# A helical minibinder against a Thiomicrospira DNA-binding protein

The surface covered by the binder was mostly helical, with adjoining loops, and mixed nonpolar side chains with charged ones. It belonged to a DNA-binding protein from Thiomicrospira, possibly just one domain of it. The binder, 64 residues long, lay against it with two helices. All structures and binding outcomes here were computed, and none came from an assay.

Target sequence: MAKPPICKIDQALGKRIQLRRKELGCSAEKLSESIGVSQQQFSRYERGNSKLTASQLINIAHATDTPIGWFSLDIPPDKPFSLIAENNNQYQSFASRELFSRIEQVWPSLSIDQQRAVISVIDAFKLK

Starting binder sequence: SRERLERQHEILSAKVDKFIRMRKEAEAAAGGSAEGAYTPEMRRLAREIMLELEMFLREAAKNQ

A model of the two together, with the target as the first chain:
């Protein structure tokens, strides 16, 4: 079957990829080289003008040391996931347990501003 | 590395500051109530901050 047309998901992924590399100070040239595509093709991915394969998205996630779910954060569900699906968000549930454990391990090395940031994040998740 | 850790700290700090500003604005619009204060945009930013914090902690563990 021919490649499906560009959709909102492709555009959202491309936008997040560009945002992340710019946050990290990484050029499109460097990132495209690390995942084995031309800079022209990488630019098409960022603009949402070409579809990424799952393996290419995984390679981008690895090259940026970024969890793959970060790239899909701008994609709202058309419907809420079921309560089971939301509670079974493996990435978020795993991140919560790992986050608490890592906070305990590194808390003494955090600055006061960083400690305040952690508390602010926790407070944000108290809302029902 | 230390440079990566410092960069991640800057990114994390900026996102938390943005979230705090968004929450204050939402509370003011709701008459000082926290009820219904979390918009879809704020919830997405909160998830992003959690992921960014996880990345920061992983990098900090490497550099201890």
């Amino acid at each position: 079957m021919a490649k499906p047309p560009i959709c909102k998901i492709d555009q959202a992924l491309g936008k997040r990829i560009q945002l992340r590399r710019k946050e990290l100070g990484c050029s499109a040239e460097k990132l495209s080289e690390s995942i084995g595509v031309s800079q022209q093709q990488f630019s098409r991915y960022e603009r949402g003008n070409s579809k990424l394969t799952a393996s290419q998205l995984i390679n981008i996630a690895h090259a940026t040391d970024t969890p793959i779910g970060w790239f899909s954060l701008d994609i709202p569900p058309d419907k809420p996931f079921s309560l089971i699906a939301e509670n079974n968000n493996q990435y978020q549930s795993f991140a919560s347990r790992e986050l608490f454990s890592r906070i305990e391990q590194v808390w003494p090395s955090l600055s006061i501003d960083q400690q305040r940031a952690v508390i602010s994040v926790i407070d944000a998740f108290k809302l029902k | 590395s230390r440079e990566r850790l410092e960069r991640q700290h800057e990114i994390l700090s900026a996102k938390v500051d943005k979230f705090i500003r968004m929450r204050k604005e939402a509370e003011a619009a709701a008459g000082g109530s926290a009820e219904g204060a979390y918009t879809p945009e704020m919830r997405r930013l909160a998830r992003e901050i959690m992921l960014e914090l996880e990345m920061f902690l992983r990098e900090a563990a490497k550099n201890q």

Each design was made from the running best and compared with it. Substitutions were always in the binder, and the residues they touched belonged to the target.

## The middle of helix 2

The first design combined glutamate 48 to lysine with leucine 51 to phenylalanine. Both original residues lay against Trp70 and Leu73, and Glu48 also formed a salt bridge with Arg16 while sitting near Glu23. The pair was predicted to hurt binding. No reliable pose emerged. Placing lysine near the target's Arg16 may have been unfavorable, but the two effects could not be separated.

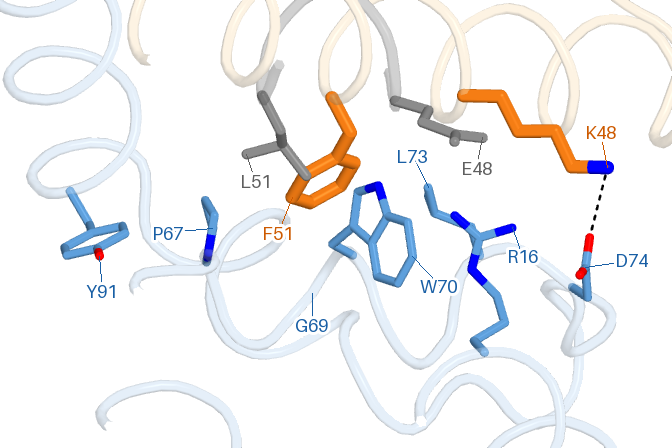
Glutamate 48 to lysine and leucine 51 to phenylalanine near the target's Arg16, Trp70 and Leu73, with old side chains gray, new ones orange and target residues blue. Here and below, any dashes link polar atoms that lie close in one sampled model; the text goes by what most predictions agree on, which may be fewer bonds.

Next came arginine 44 to glutamate with glutamate 48 to phenylalanine, replacing the salt-bridge partners of Asp74 and Arg16, respectively. The predicted outcome was a loss of affinity. Again the binder could not be placed with confidence. Removing both bridges and setting an acid near the target's Asp74 offered a plausible explanation.

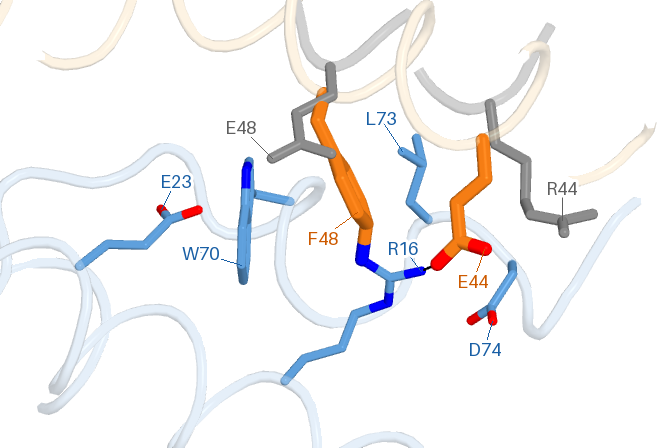
Arginine 44 to glutamate and glutamate 48 to phenylalanine near the target's Arg16, Trp70 and Asp74.

## The rim of the interface

Isoleucine 20 to lysine altered a helix 1 residue that only grazed Ser120. The modelled verdict was a large improvement, and this design became the running best. Lys20 hydrogen-bonded to Ser120 and rested against Ala124. A long carbon chain with a polar tip probably suited this site better than a branched hydrocarbon.

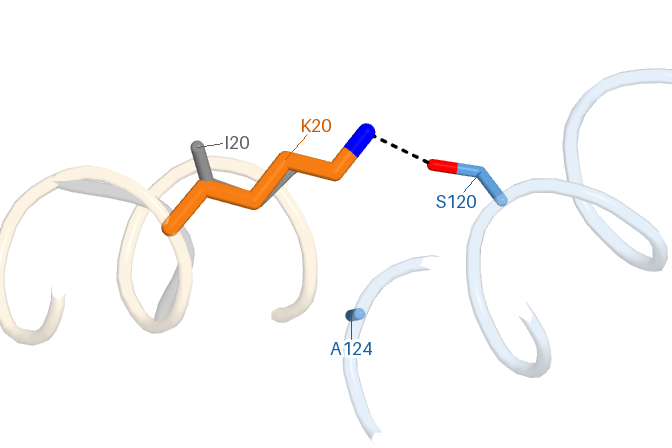
Isoleucine 20 to lysine beside the target's Ser120 and Ala124, with the old binder laid onto the new pose.

Alanine 60 to lysine enlarged a residue that sat against Val106, near the end of helix 2. This variant was expected to bind far less strongly. Lysine still touched Val106, while some helix 1 contacts rearranged. The site may have had little room for a long, charged side chain, though the contacts did not explain so large a loss.

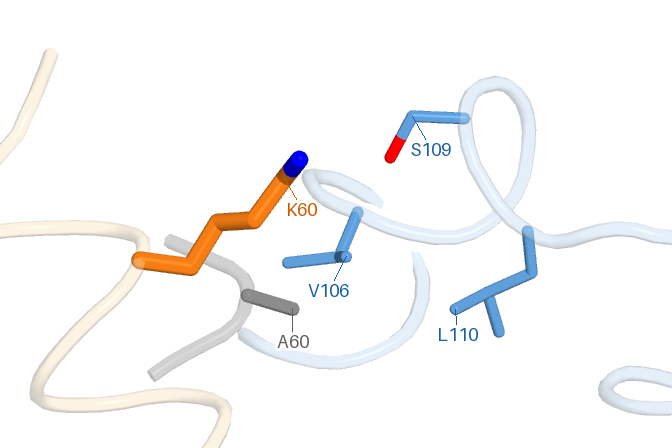
Alanine 60 to lysine near the target's Val106, Ser109 and Leu110.

Lysine 15 to proline replaced a helix 1 residue that paired with Glu23 but lay near the positive Arg20. The substitution was predicted to neither help nor hurt binding. Proline made no lasting contact, and the binder's Glu27 gained a salt bridge with the target's Lys126. Losing an attraction and a repulsion together may have balanced out, although proline usually strains a helix.

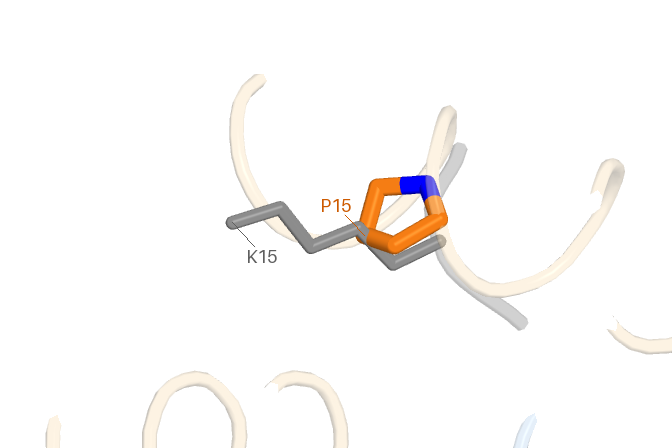
Lysine 15 to proline, with the old binder laid onto the new pose and no target residue close enough to draw.

## Helix 2 from Leu73 to Glu23 of the target

Glutamate 52 to arginine reversed the charge of a residue that bridged to Arg20, hydrogen-bonded to Trp70 and sat near the negative Glu23. The predicted result was a gain of affinity, making this the running best. Arg52 paired with Glu23 and lay against Trp70, while the binder's Lys15 gave up its own bridge to Glu23. Arginine probably fitted because it could reach the acid while covering part of the aromatic ring.

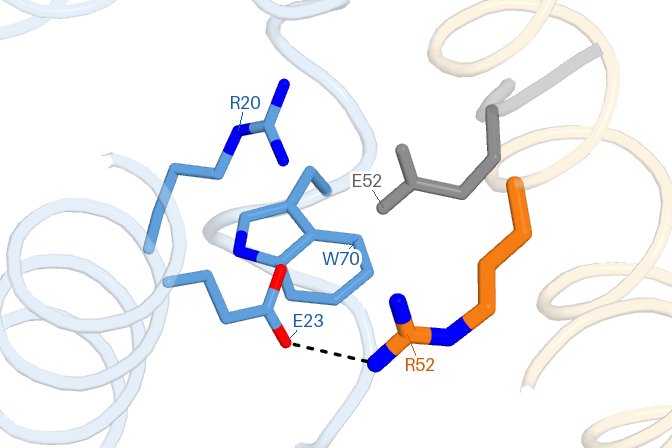
Glutamate 52 to arginine among the target's Arg20, Glu23 and Trp70.

Arginine 47 to alanine shortened a side chain that only brushed Leu73. The computed verdict was essentially no change. Alanine brushed Leu73 too, suggesting that the long side chain had added little.

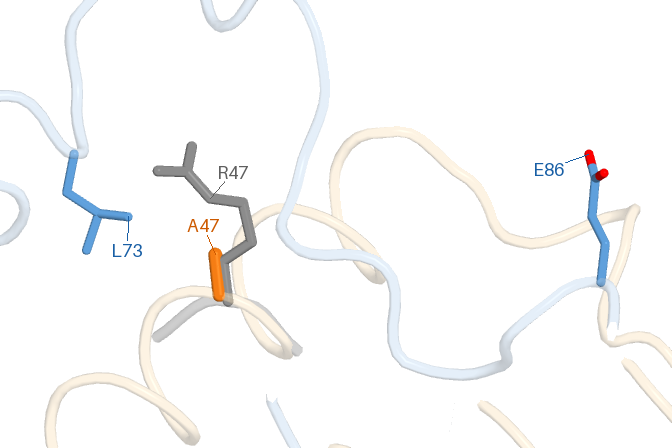
Arginine 47 to alanine near the target's Leu73 and Glu86.

Arginine 52 to valine put a short, branched residue in place of one that engaged both Glu23 and Trp70. The variant was expected to bind less strongly. Valine kept the Trp70 contact but could form no salt bridge. The binder's Lys15 returned to Glu23, apparently without making up the difference.

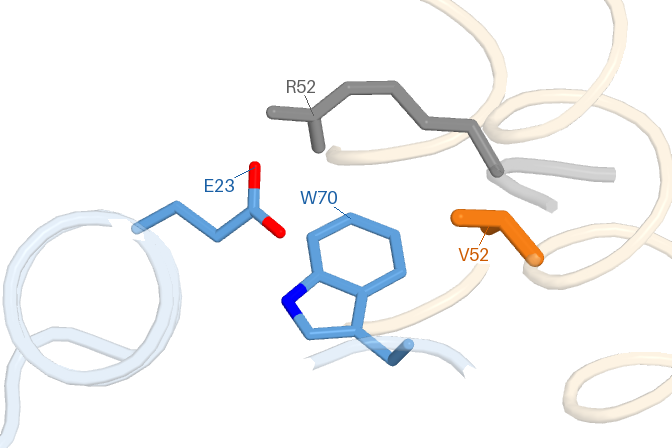
Arginine 52 to valine beside the target's Glu23 and Trp70.

Arginine 52 to histidine offered a polar ring to the same two partners and was predicted to hurt binding. Histidine touched and hydrogen-bonded to Trp70 but did not pair with Glu23. Of the four residues seen here, only arginine combined that salt bridge with packing on the ring, which likely accounted for its advantage.

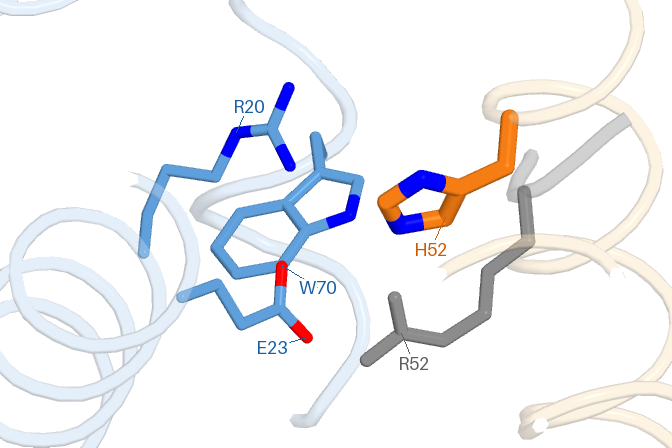
Arginine 52 to histidine near the target's Arg20, Glu23 and Trp70.

## The nonpolar face of helix 2

Alanine 46 to methionine was paired with methionine 55 to isoleucine. Ala46 touched Phe125, and Met55 lay against Arg20, Pro67 and Trp70. The calculation gave a gain of affinity, and both substitutions entered the running best. Each new residue kept its predecessor's partners. A closer nonpolar fit was a possible reason, but neither substitution could be credited alone.

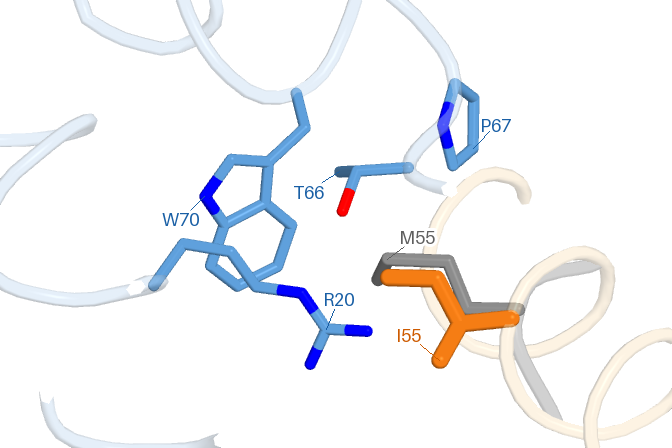
Methionine 55 to isoleucine among the target's Arg20, Thr66, Pro67 and Trp70.

Leucine 51 to phenylalanine then appeared alone, at a position touching Pro67, Gly69 and Trp70. The modelled verdict was no real change. The ring also reached Leu73, and the binder's Glu48 regained its bridge to Arg16, but its Arg44 lost the one to Asp74. This tolerance cast suspicion on Lys48 in the first design, although the background had since changed.

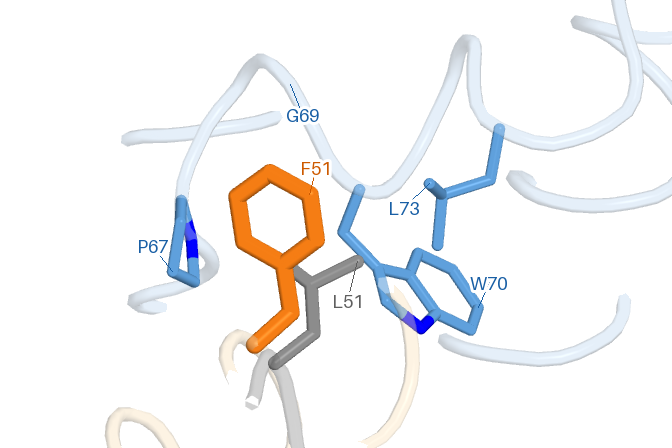
Leucine 51 to phenylalanine beside the target's Pro67, Gly69, Trp70 and Leu73.

Arginine 47 to alanine recurred in the new running best, where the arginine grazed Leu73 and Pro77. The variant was expected to bind about as strongly. Alanine kept only a faint contact with Leu73, again suggesting a peripheral position.

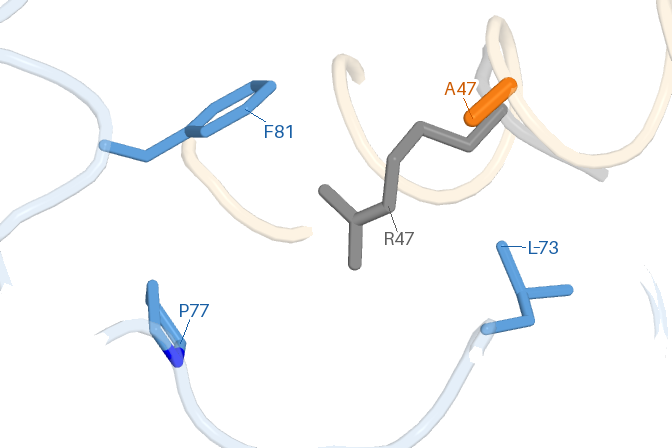
Arginine 47 to alanine near the target's Leu73, Pro77 and Phe81.

## Early helix 1 and the connecting loop

Histidine 9 to leucine replaced a residue that lay against Asp113 and Gln114 and hydrogen-bonded to the Asp113 backbone. The substitution was predicted to hurt binding. Leucine touched Gln114 and Ala117 but could not make the hydrogen bond, which this polar patch probably favored.

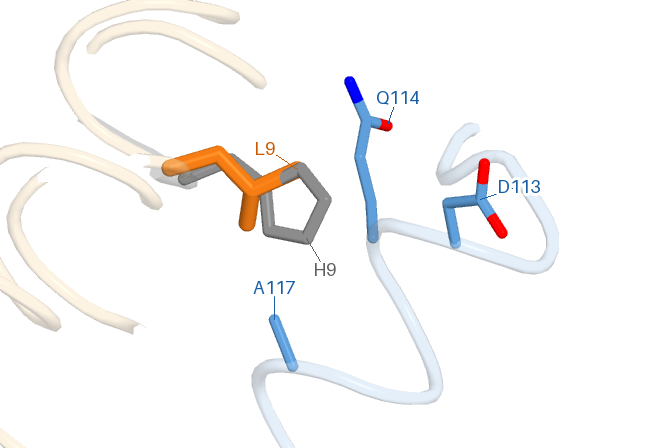
Histidine 9 to leucine near the target's Asp113, Gln114 and Ala117.

Glycine 36 to proline changed a loop residue with no persistent target contact. Predicted affinity stayed about level. Proline also stayed clear of the target, so any stiffening of the loop seemed to matter little.

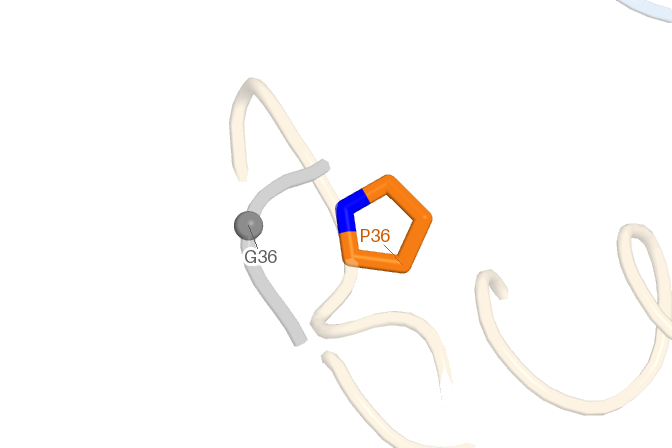
Glycine 36 to proline, with the old binder laid onto the new pose and no target residue close enough to draw.

## Around the target's last helix and Leu83 loop

Isoleucine 49 to asparagine introduced a polar group where helix 2 met Val121 and Phe125. The computed verdict was little or no change. Asparagine only skimmed Val121, and the binder's Lys20 recovered a hydrogen bond to Ser120 that had lapsed along the way. The contacts did not clearly explain why the lost packing was tolerated.

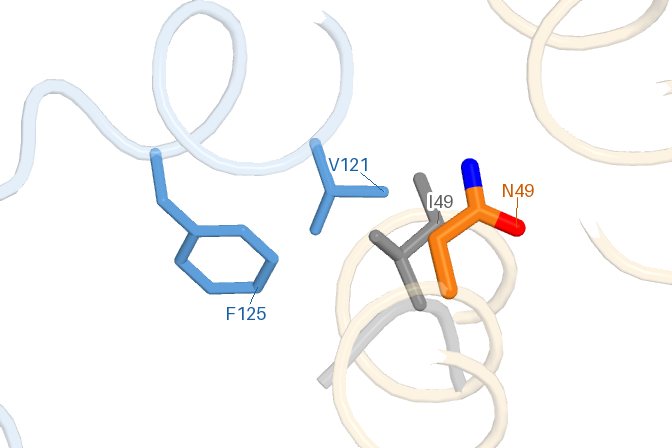
Isoleucine 49 to asparagine beside the target's Val121 and Phe125.

Arginine 43 to serine trimmed a side chain that leaned on Leu83. The variant was expected to bind about as strongly. Serine held no stable contact, so the interaction with Leu83 was probably worth little.

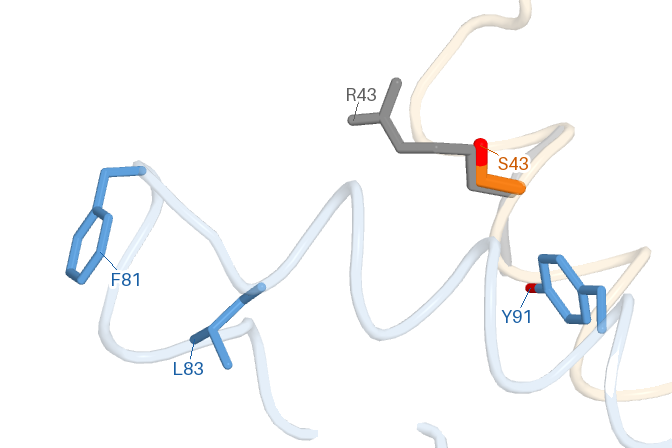
Arginine 43 to serine near the target's Phe81, Leu83 and Tyr91.

Leucine 12 to serine came with phenylalanine 19 to asparagine. On helix 1, Leu12 covered Val121, and Phe19 covered Ala124 and Phe125. Together they were predicted to hurt binding severely. No dependable pose remained. Small polar residues probably could not cover this nonpolar strip, though the share of each was unknown.

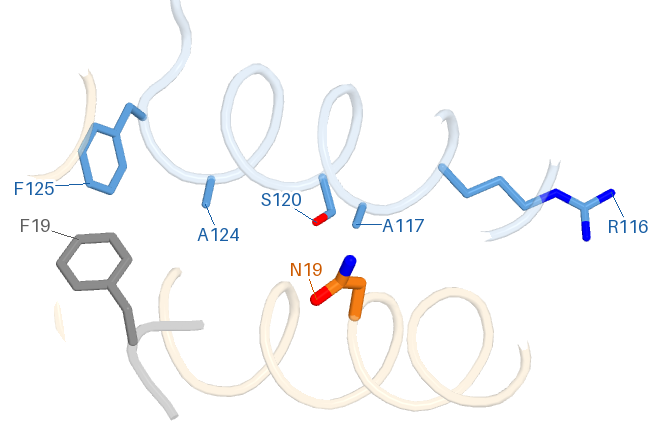
Phenylalanine 19 to asparagine near the target's Ser120, Ala124 and Phe125, with the variant laid onto the earlier pose.

Arginine 43 to glutamine was combined with phenylalanine 56 to leucine. Arg43 touched Leu83, while Phe56 rested on Leu110, Gln114 and Val118. Predicted affinity was about unchanged. Gln43 touched Pro80 and hydrogen-bonded to the Phe81 backbone, whereas Leu56 only grazed Leu110 and Val118. A gain may have offset a loss, or neither may have mattered much.

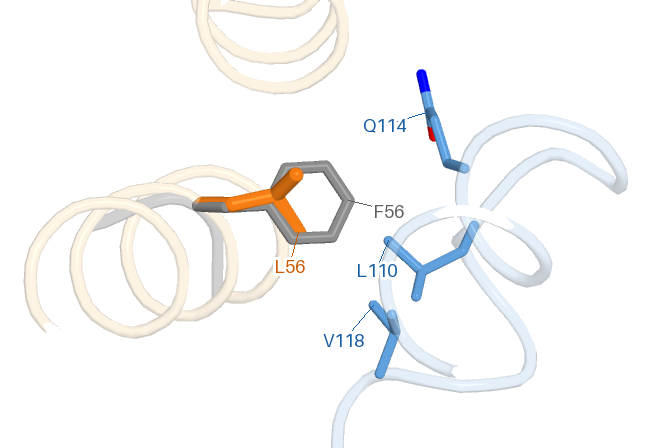
Phenylalanine 56 to leucine beside the target's Leu110, Gln114 and Val118.

## What the target wanted from a binder

The best design overall carried isoleucine 20 to lysine, alanine 46 to methionine, glutamate 52 to arginine and methionine 55 to isoleucine. It was predicted to bind far better than the starting binder, with a confidently modelled interface.

Final binder sequence: SRERLERQHEILSAKVDKFKRMRKEAEAAAGGSAEGAYTPEMRRLMREIMLRLEIFLREAAKNQ

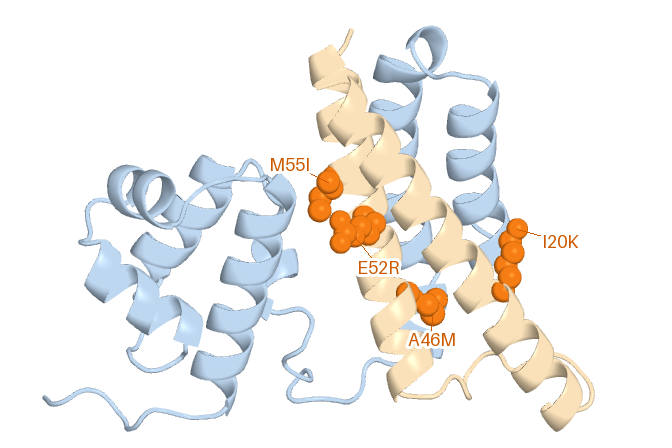
The final complex, with the target pale blue, the binder pale orange and side chains that differ from the start shown as orange spheres.

The predictions favored nonpolar cover for the target's Val121, Ala124 and Phe125, supplied by the binder's Leu12 and Phe19, which were tested only together. The binder's Met46 and Ile55, likewise favored as a pair, extended the nonpolar face from the target's Phe125 to its Pro67 and Trp70.

Around that face, the predictions favored lysine at binder position 20, beside Ser120 and Ala124, and arginine at 52, reaching Glu23 across Trp70. They also preferred hydrogen-bonding histidine at 9, by Asp113, and small alanine at 60, against Val106. Binder positions 15, 36, 43, 47, 49 and 51 tolerated the replacements tried, as did 56 within a pair.

The changes to avoid, by these predictions, were lysine at 60, leucine at 9, loss of arginine at 52, and small polar residues at both 12 and 19. Replacing the binder's Glu48 also called for caution, since both paired substitutions that removed it lowered predicted binding.